Engineer: The target is a bacterial J domain-containing protein, possibly just one domain of it: MQLERCFEILEIKPGADIEEIKAAYRDAVAVWHPDRFASNPRLKKKAEKKLKEINAAYETLLAHQGGTRNKGSTEGETQSNVEAVAELGTRLVLQACHFIVQKMKRL

The starting design is an 80-residue minibinder: SREKLEEFLEDANDILIKADTIIMMAKDDIEEKLKEAEESPSERTRRDILSLLKIILILYIVQYIVKIMVIDEIINYLNQ

The two are predicted to dock like this:
């Protein structure tokens, strides 16, 4: 995927630093999370497709930056990040358990 | 049956995408925490890193199981 396209997908300027790229990614994930569209299957499918693009763009930008971190930009990191990741992870594990149980009931 | 397969695949894809997203967030958080640990080691920072690693491991396992279930569902559809 071309870098110019990646910046467009995340809706940020080319040459954005790593902190801005991370912030844009987290914003995009919050906007396009499929759970926000659970009641509308068409929009949920569109959101899933959008998240695939967002994940691919983010991974491409991180790879291009060589994984380098700007130390000054990371000083705003908070303890709530771990709790947010854990909460999202727990919700997904429960969703996956339900999905697995439903398939087993069909056997 | 085709409709059931498509619904199953959509539900599986939703889980796989969410797992990818959370894994990427956790990896980013681990990199930040590693920088903190190099500058000012603490027990809390160490526990946060271990928690994030556990989340990543669990989500990789979830993805693996879901992918196997997808393959099984497709094979069952083709063998009708």
């Amino acid at each position: 995927m071309q870098l110019e396209r990646c910046f467009e997908i995340l809706e940020i300027k080319p040459g954005a630093d790593i902190e801005e790229i991370k912030a844009a990614y987290r914003d995009a994930v919050a906007v396009w999370h499929p759970d926000r569209f659970a009641s509308n299957p068409r929009l949920k499918k569109k959101a899933e497709k959008k998240l695939k693009e967002i994940n691919a763009a983010y991974e491409t930008l991180l790879a291009h930056q060589g994984g380098t971190r700007n130390k000054g930009s990371t000083e705003g990191e908070t303890q709530s990040n771990v709790e947010a990741v854990a909460e999202l992870g727990t919700r997904l594990v429960l969703q996956a358990c339900h999905f697995i149980v439903q398939k087993m009931k069909r056997l | 049956s085709r409709e059931k397969l498509e619904e199953f695949l959509e539900d599986a894809n939703d889980i796989l995408i969410k797992a990818d997203t959370i894994i990427m967030m956790a990896k980013d958080d681990i990199e930040e925490k590693l920088k903190e640990a190099e500058e000012s080691p603490s027990e809390r920072t160490r526990r946060d890193i271990l928690s994030l690693l556990k989340i990543i491991l669990i989500l990789y396992i979830v993805q693996y199981i879901v992918k196997i279930m997808v393959i099984d569902e497709i094979i069952n559809y083709l063998n009708q």

How does it sit on the target?

Analyst: All the structures and outcomes here are computed predictions, untested by experiment. The binder uses two helices. On the first, F8, A12, I15 and I22 lie along a hydrophobic target stretch that includes L88, L92, A96 and F99, while D14, K18 and T21 reach the target's K44, D35 and N55, respectively. The second helix covers target V82, V85 and I100, and its acidic end pairs with target K103 and R106.

Engineer: Take that as the template, to be replaced whenever a mutant improves on it. What does V to L at position 66 do?

Analyst: Predicted binding is essentially unchanged. On the second helix, valine only grazes target F99, whereas leucine rests against both F99 and I100. However, binder I65 loses target I100 and binder M69 loses F99, so the larger side chain may simply redistribute the packing.

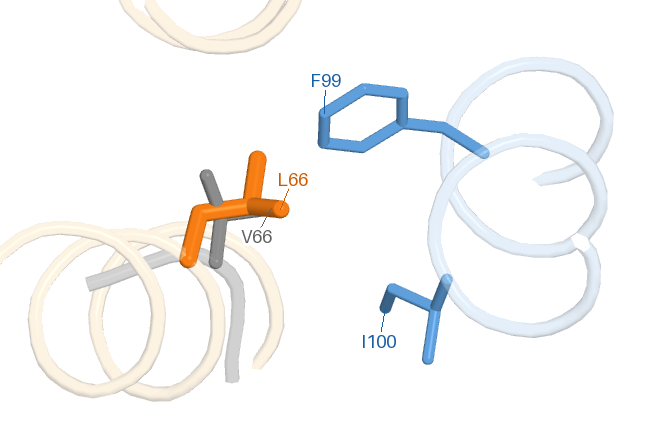
V to L at position 66 beside target F99 and I100, with the old side chain gray, the new one orange and target residues blue. The close-ups each come from a single predicted structure, whose polar contacts are dashed; the description keeps to bonds found in a majority of the models.

Engineer: And K to E at position 4?

Analyst: The predicted effect is neutral. This residue sits near the start of the first helix and only brushes target R106 with either charge, probably too loosely for the reversal to matter.

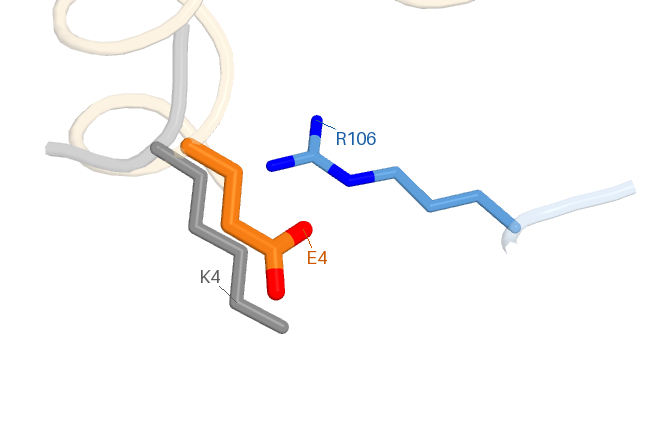
K to E at position 4, with target R106.

Engineer: What about N to D at position 13?

Analyst: Predicted binding stays about level. The first-helix asparagine lies at the fringe of target E48 and K52. Aspartate forms a salt bridge with K52 but also brings its negative charge near E48, so attraction and repulsion may cancel.

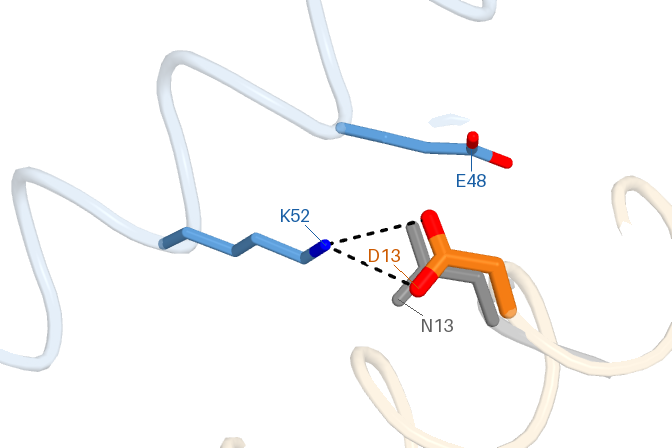
N to D at position 13, with target E48 and K52.

Engineer: How does M to F at position 69 fare?

Analyst: It makes no real difference to predicted binding. Methionine, late in the second helix, touches target F99, I100 and K103. The more rigid aromatic ring keeps I100 and K103 but gives up F99, a contact that appears dispensable here.

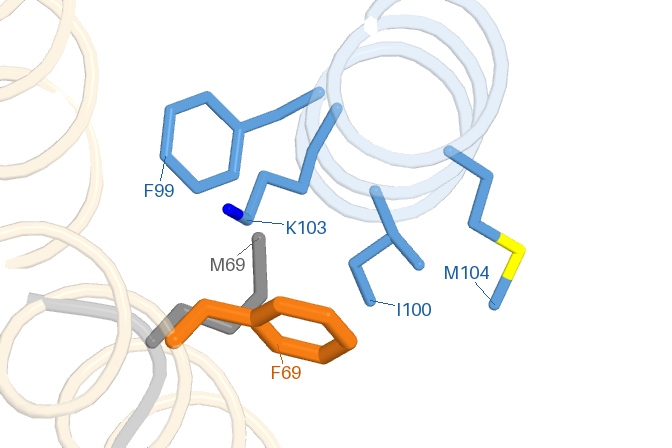
M to F at position 69, among target F99, I100, K103 and M104.

Engineer: What happens with E to R at position 10?

Analyst: The predicted effect is again neutral. Glutamate on the first helix forms a salt bridge with target K45, while arginine loses it and merely skims target E48. Surface salt bridges compete with water and often contribute little, which may apply here.

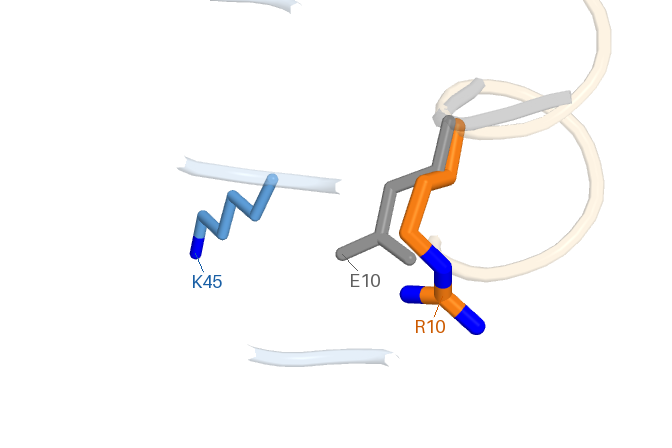
E to R at position 10, with target K45.

Engineer: And E to D at position 10?

Analyst: Predicted binding holds steady. Aspartate is one methylene shorter but still pairs with target K45, so the interface chemistry is much the same.

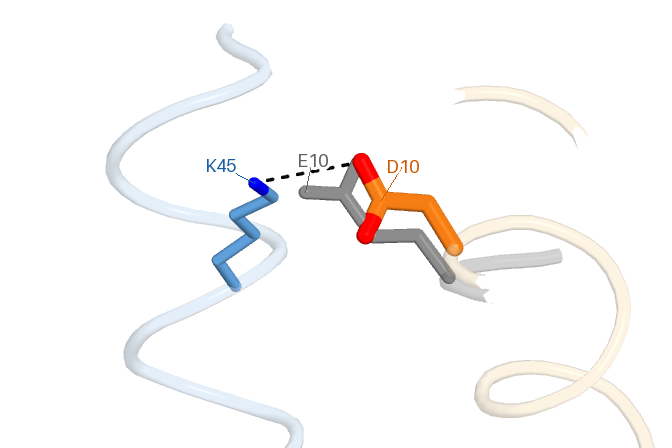
E to D at position 10, with target K45.

Engineer: What does I to Q at position 58 do?

Analyst: It leaves predicted binding about where it was. Both side chains make only glancing contact with target V93 from the second helix, which may be why a polar amide is tolerated. Binder L59, V62 and V66 settle against target L92, A96 and F99, respectively, without a net benefit.

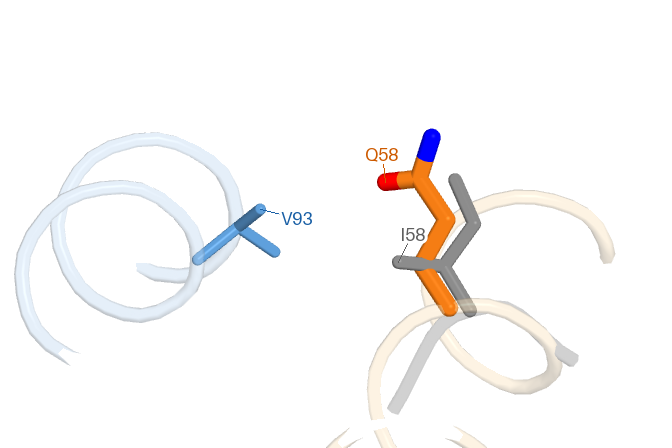
I to Q at position 58, with target V93.

Engineer: How about V to I at position 62?

Analyst: There is no appreciable predicted effect. Valine on the second helix scarcely reaches target A96, and isoleucine's extra carbon brings it against both V93 and A96. That added hydrophobic contact does not translate into a gain, and the starting design is still the template.

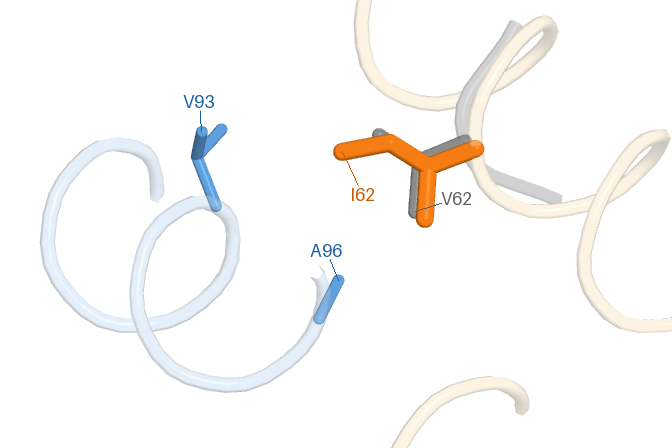
V to I at position 62, with target V93 and A96.

Engineer: And M to L at position 24?

Analyst: Predicted binding is improved, and this mutant becomes the template. Methionine on the first helix lies against target Y25, N55, Y58 and E59, and leucine keeps all but Y58. Elsewhere, binder D29 gains contact with target N81 and binder V66 with F99, while binder D28 draws away from K22. Leucine has fewer rotatable bonds to immobilize and may fill this site at less cost, though the surrounding shifts could also contribute.

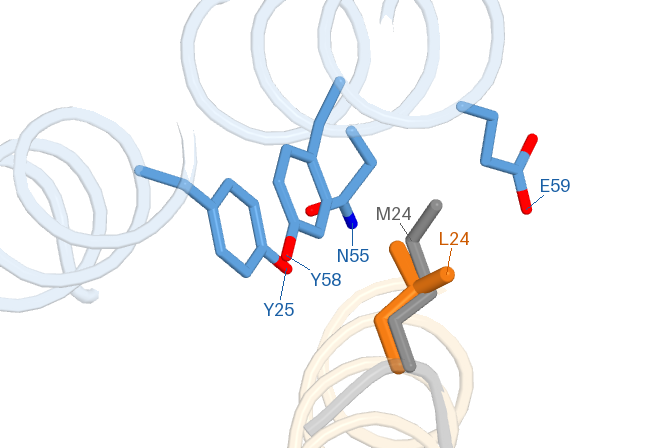
M to L at position 24, among target Y25, N55, Y58 and E59.

Engineer: With L24 in place, what does D to M at position 14 do?

Analyst: The predicted effect is strongly negative. The first-helix aspartate hydrogen-bonds to target Q95, despite lying near the acidic D35 and E48. Methionine removes that charge crowding and touches target P34, K44 and E48, but loses the hydrogen bond. The polar interaction seems to be worth more than the new packing, and D14 stays.

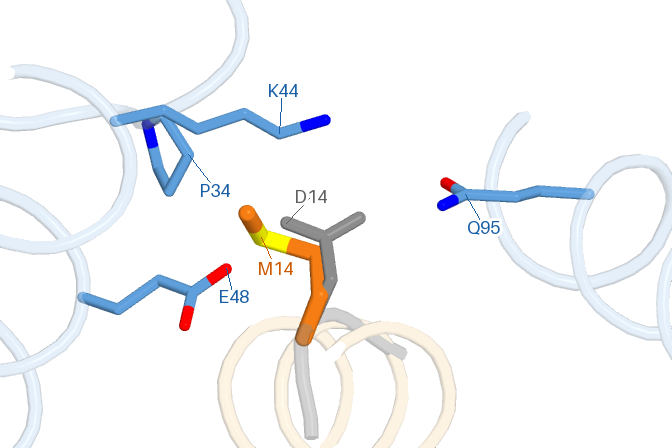
D to M at position 14, with target P34, K44, E48 and Q95.

Engineer: What about K to R at position 18?

Analyst: Predicted binding is sharply reduced. From the middle of the first helix, lysine forms a salt bridge with target D35, hydrogen-bonds to Q95 and lies against H33, P34 and L92. Arginine keeps D35, Q95 and L92 but loses H33 and P34. Its broad, flat guanidinium group may fit this spot poorly even though the charge is conserved.

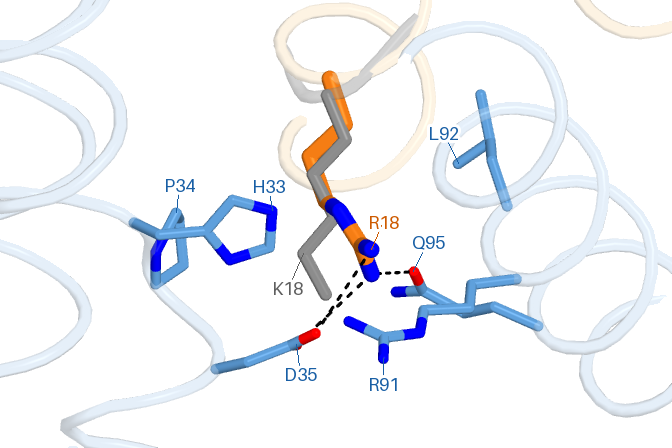
K to R at position 18, among target H33, P34, D35, R91, L92 and Q95.

Engineer: How does A to W at position 12 fare?

Analyst: This mutation has a large negative predicted effect. Alanine on the first helix sits against target F99. Tryptophan touches both F99 and I100, while binder I65 loses its own contact with I100. The bulky ring plausibly disturbs how the two binder helices share this surface.

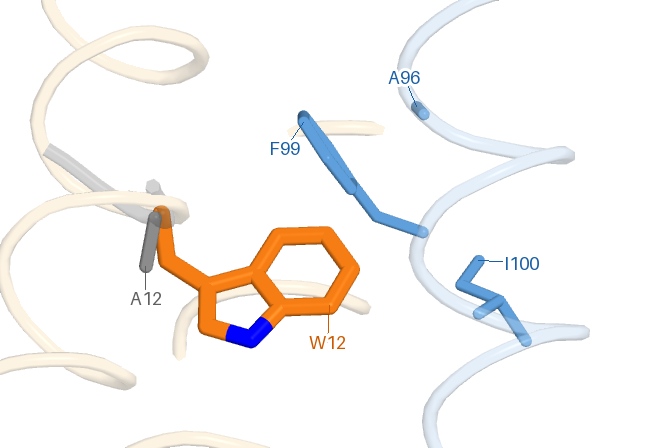
A to W at position 12, with target A96, F99 and I100.

Engineer: And D to R at position 14?

Analyst: Predicted binding is reduced. Arginine gains a salt bridge with target E48, but approaches the positive K44 and loses the hydrogen bond to Q95. Binder I15 also comes away from target L92 and Q95. The new bridge may explain why arginine costs less than methionine, but it does not appear to replace what aspartate provides.

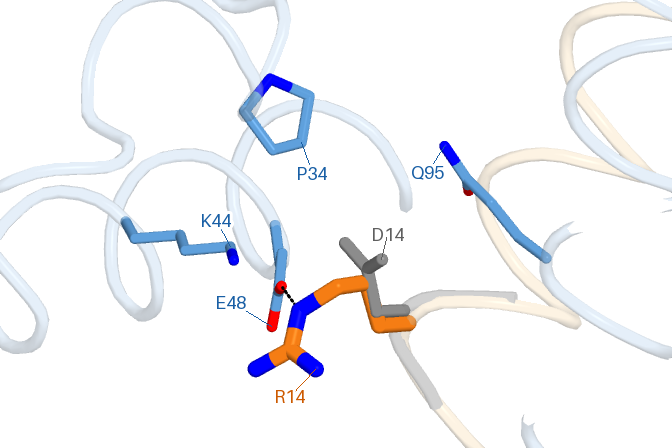
D to R at position 14, with target P34, K44, E48 and Q95.

Engineer: What happens with E to A at position 10?

Analyst: Predicted binding is effectively unchanged. Alanine gives up the salt bridge and packing with target K45 and finds no lasting partner. Together with the arginine and aspartate mutants, this suggests the interface depends little on this side chain.

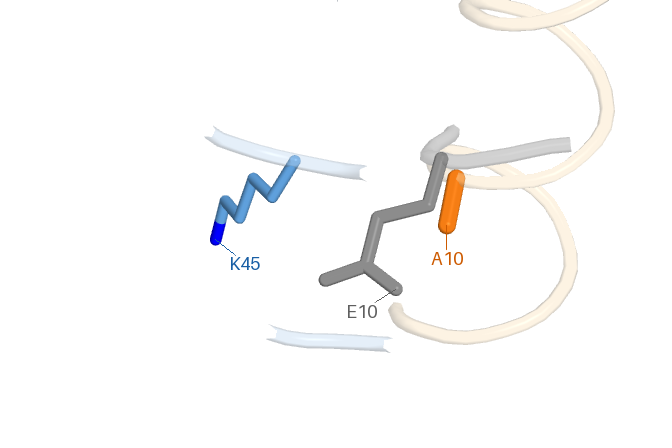
E to A at position 10, with target K45.

Engineer: What does D to E at position 29 do?

Analyst: Its predicted effect is negative. Aspartate, further along the first helix, pairs with target R26 and touches N81. Glutamate trades both for contact with the hydrophobic V82, and binder M25 loses its packing and backbone hydrogen bond with R26. The longer side chain seems to misplace the charge and loosen the arrangement around that arginine.

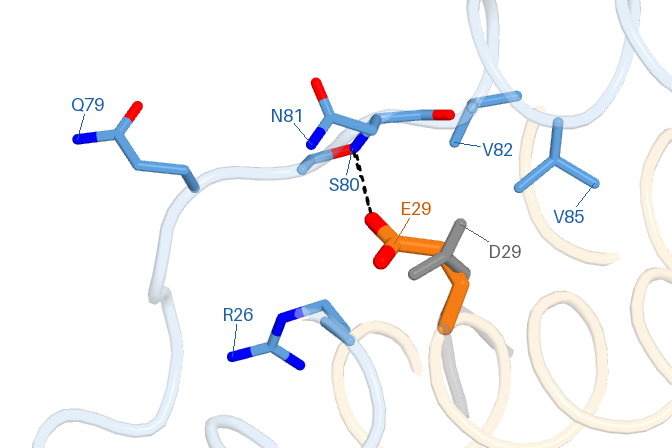
D to E at position 29, with nearby target residues including R26, N81 and V82.

Engineer: How about A to S at position 12?

Analyst: The predicted effect is positive, so S12 joins L24 in the template. Serine rests against target F99 as alanine does, and binder M25 loses contact with target L88. Staying small probably avoids the crowding suspected for tryptophan, but the contacts do not explain the advantage over alanine.

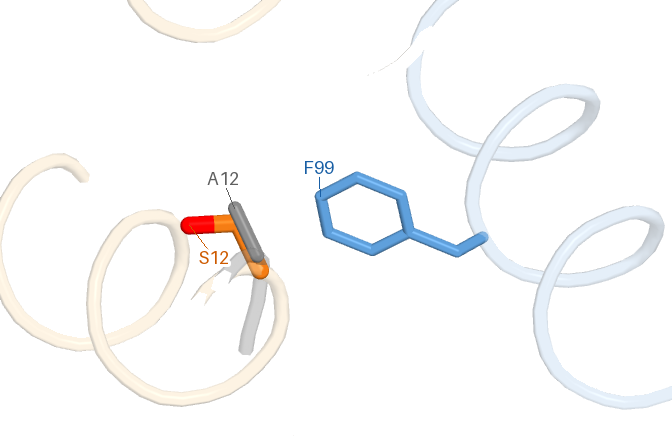
A to S at position 12, with target F99.

Engineer: On that template, what about M to L at position 69?

Analyst: Predicted binding is about the same. Like phenylalanine, leucine keeps target I100 and K103 and lets go of F99. The site seems to accept several hydrophobic shapes, and the template retains methionine.

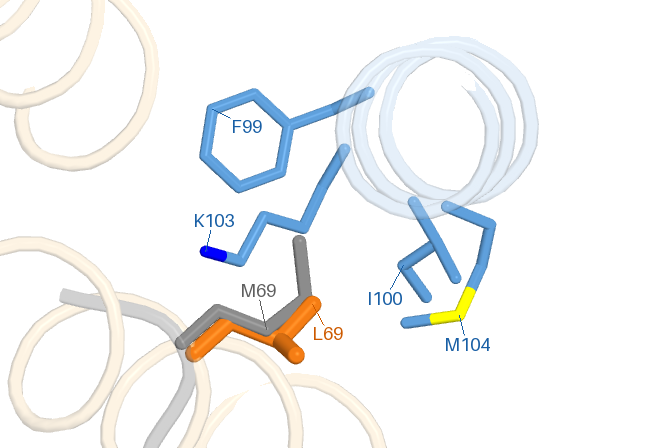
M to L at position 69, among target F99, I100, K103 and M104.

Engineer: And D to M at position 14, now alongside S12?

Analyst: Once more, predicted binding is greatly reduced. In this template, aspartate has both a salt bridge with target K44 and the hydrogen bond to Q95. Methionine exchanges them for packing against P34, K44 and E48, reinforcing the inference that aspartate's polar contacts matter.

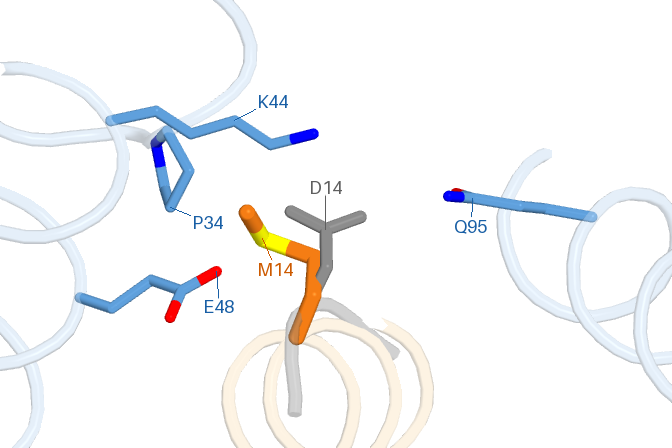
D to M at position 14 in the S12 template, with target P34, K44, E48 and Q95.

Engineer: What does T to S at position 21 do?

Analyst: The predicted effect is large and negative. Threonine on the first helix hydrogen-bonds to target N55 and nestles against V29. Serine keeps the bond but loses V29, and binder N13 also loses a hydrogen bond to target E48. Threonine's methyl group likely fills a small hydrophobic space that serine leaves empty.

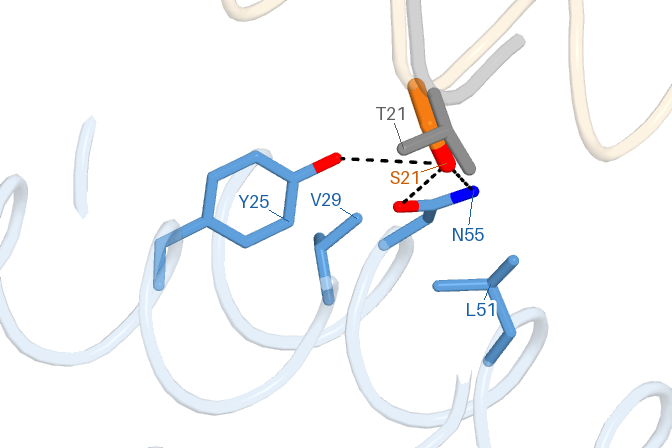
T to S at position 21, among target Y25, V29, L51 and N55.

Engineer: Which design comes out best overall?

Analyst: The one carrying M to L at position 24 and A to S at position 12. Its predicted binding is greatly improved over the start, and its interface is modelled with confidence. Its sequence is: SREKLEEFLEDSNDILIKADTIILMAKDDIEEKLKEAEESPSERTRRDILSLLKIILILYIVQYIVKIMVIDEIINYLNQ

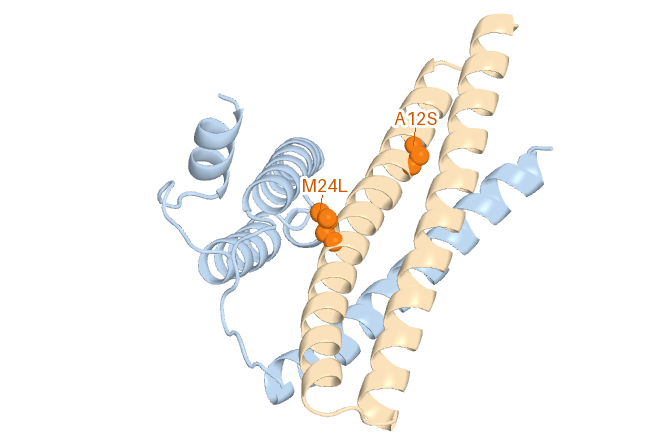
The whole final complex, with the target pale blue, the binder pale orange and the changed side chains, S12 and L24, as orange spheres.

Engineer: So what does this target want from a binder?

Analyst: The predictions favor a closely fitted first helix. That means aspartate at 14 for target Q95 and K44, lysine at 18 for D35 and Q95, threonine at 21 for both N55 and V29, and the short aspartate at 29 for R26. They prefer leucine to methionine at 24, beside target Y25, and a small residue at 12 against F99, with serine the best of those tried. Binder F8, I15, I22, L52 and I55 supply hydrophobic contacts, though no mutant tests them.

Binder positions 4, 10, 13, 58, 62, 66 and 69 tolerate the mutations tried without a predicted gain, even where contact increases. The predictions argue against bulk at 12, against methionine or arginine at 14, and against assuming that a similar side chain will do at 18, 21 or 29, where length and shape appear to matter even when charge or polarity is preserved.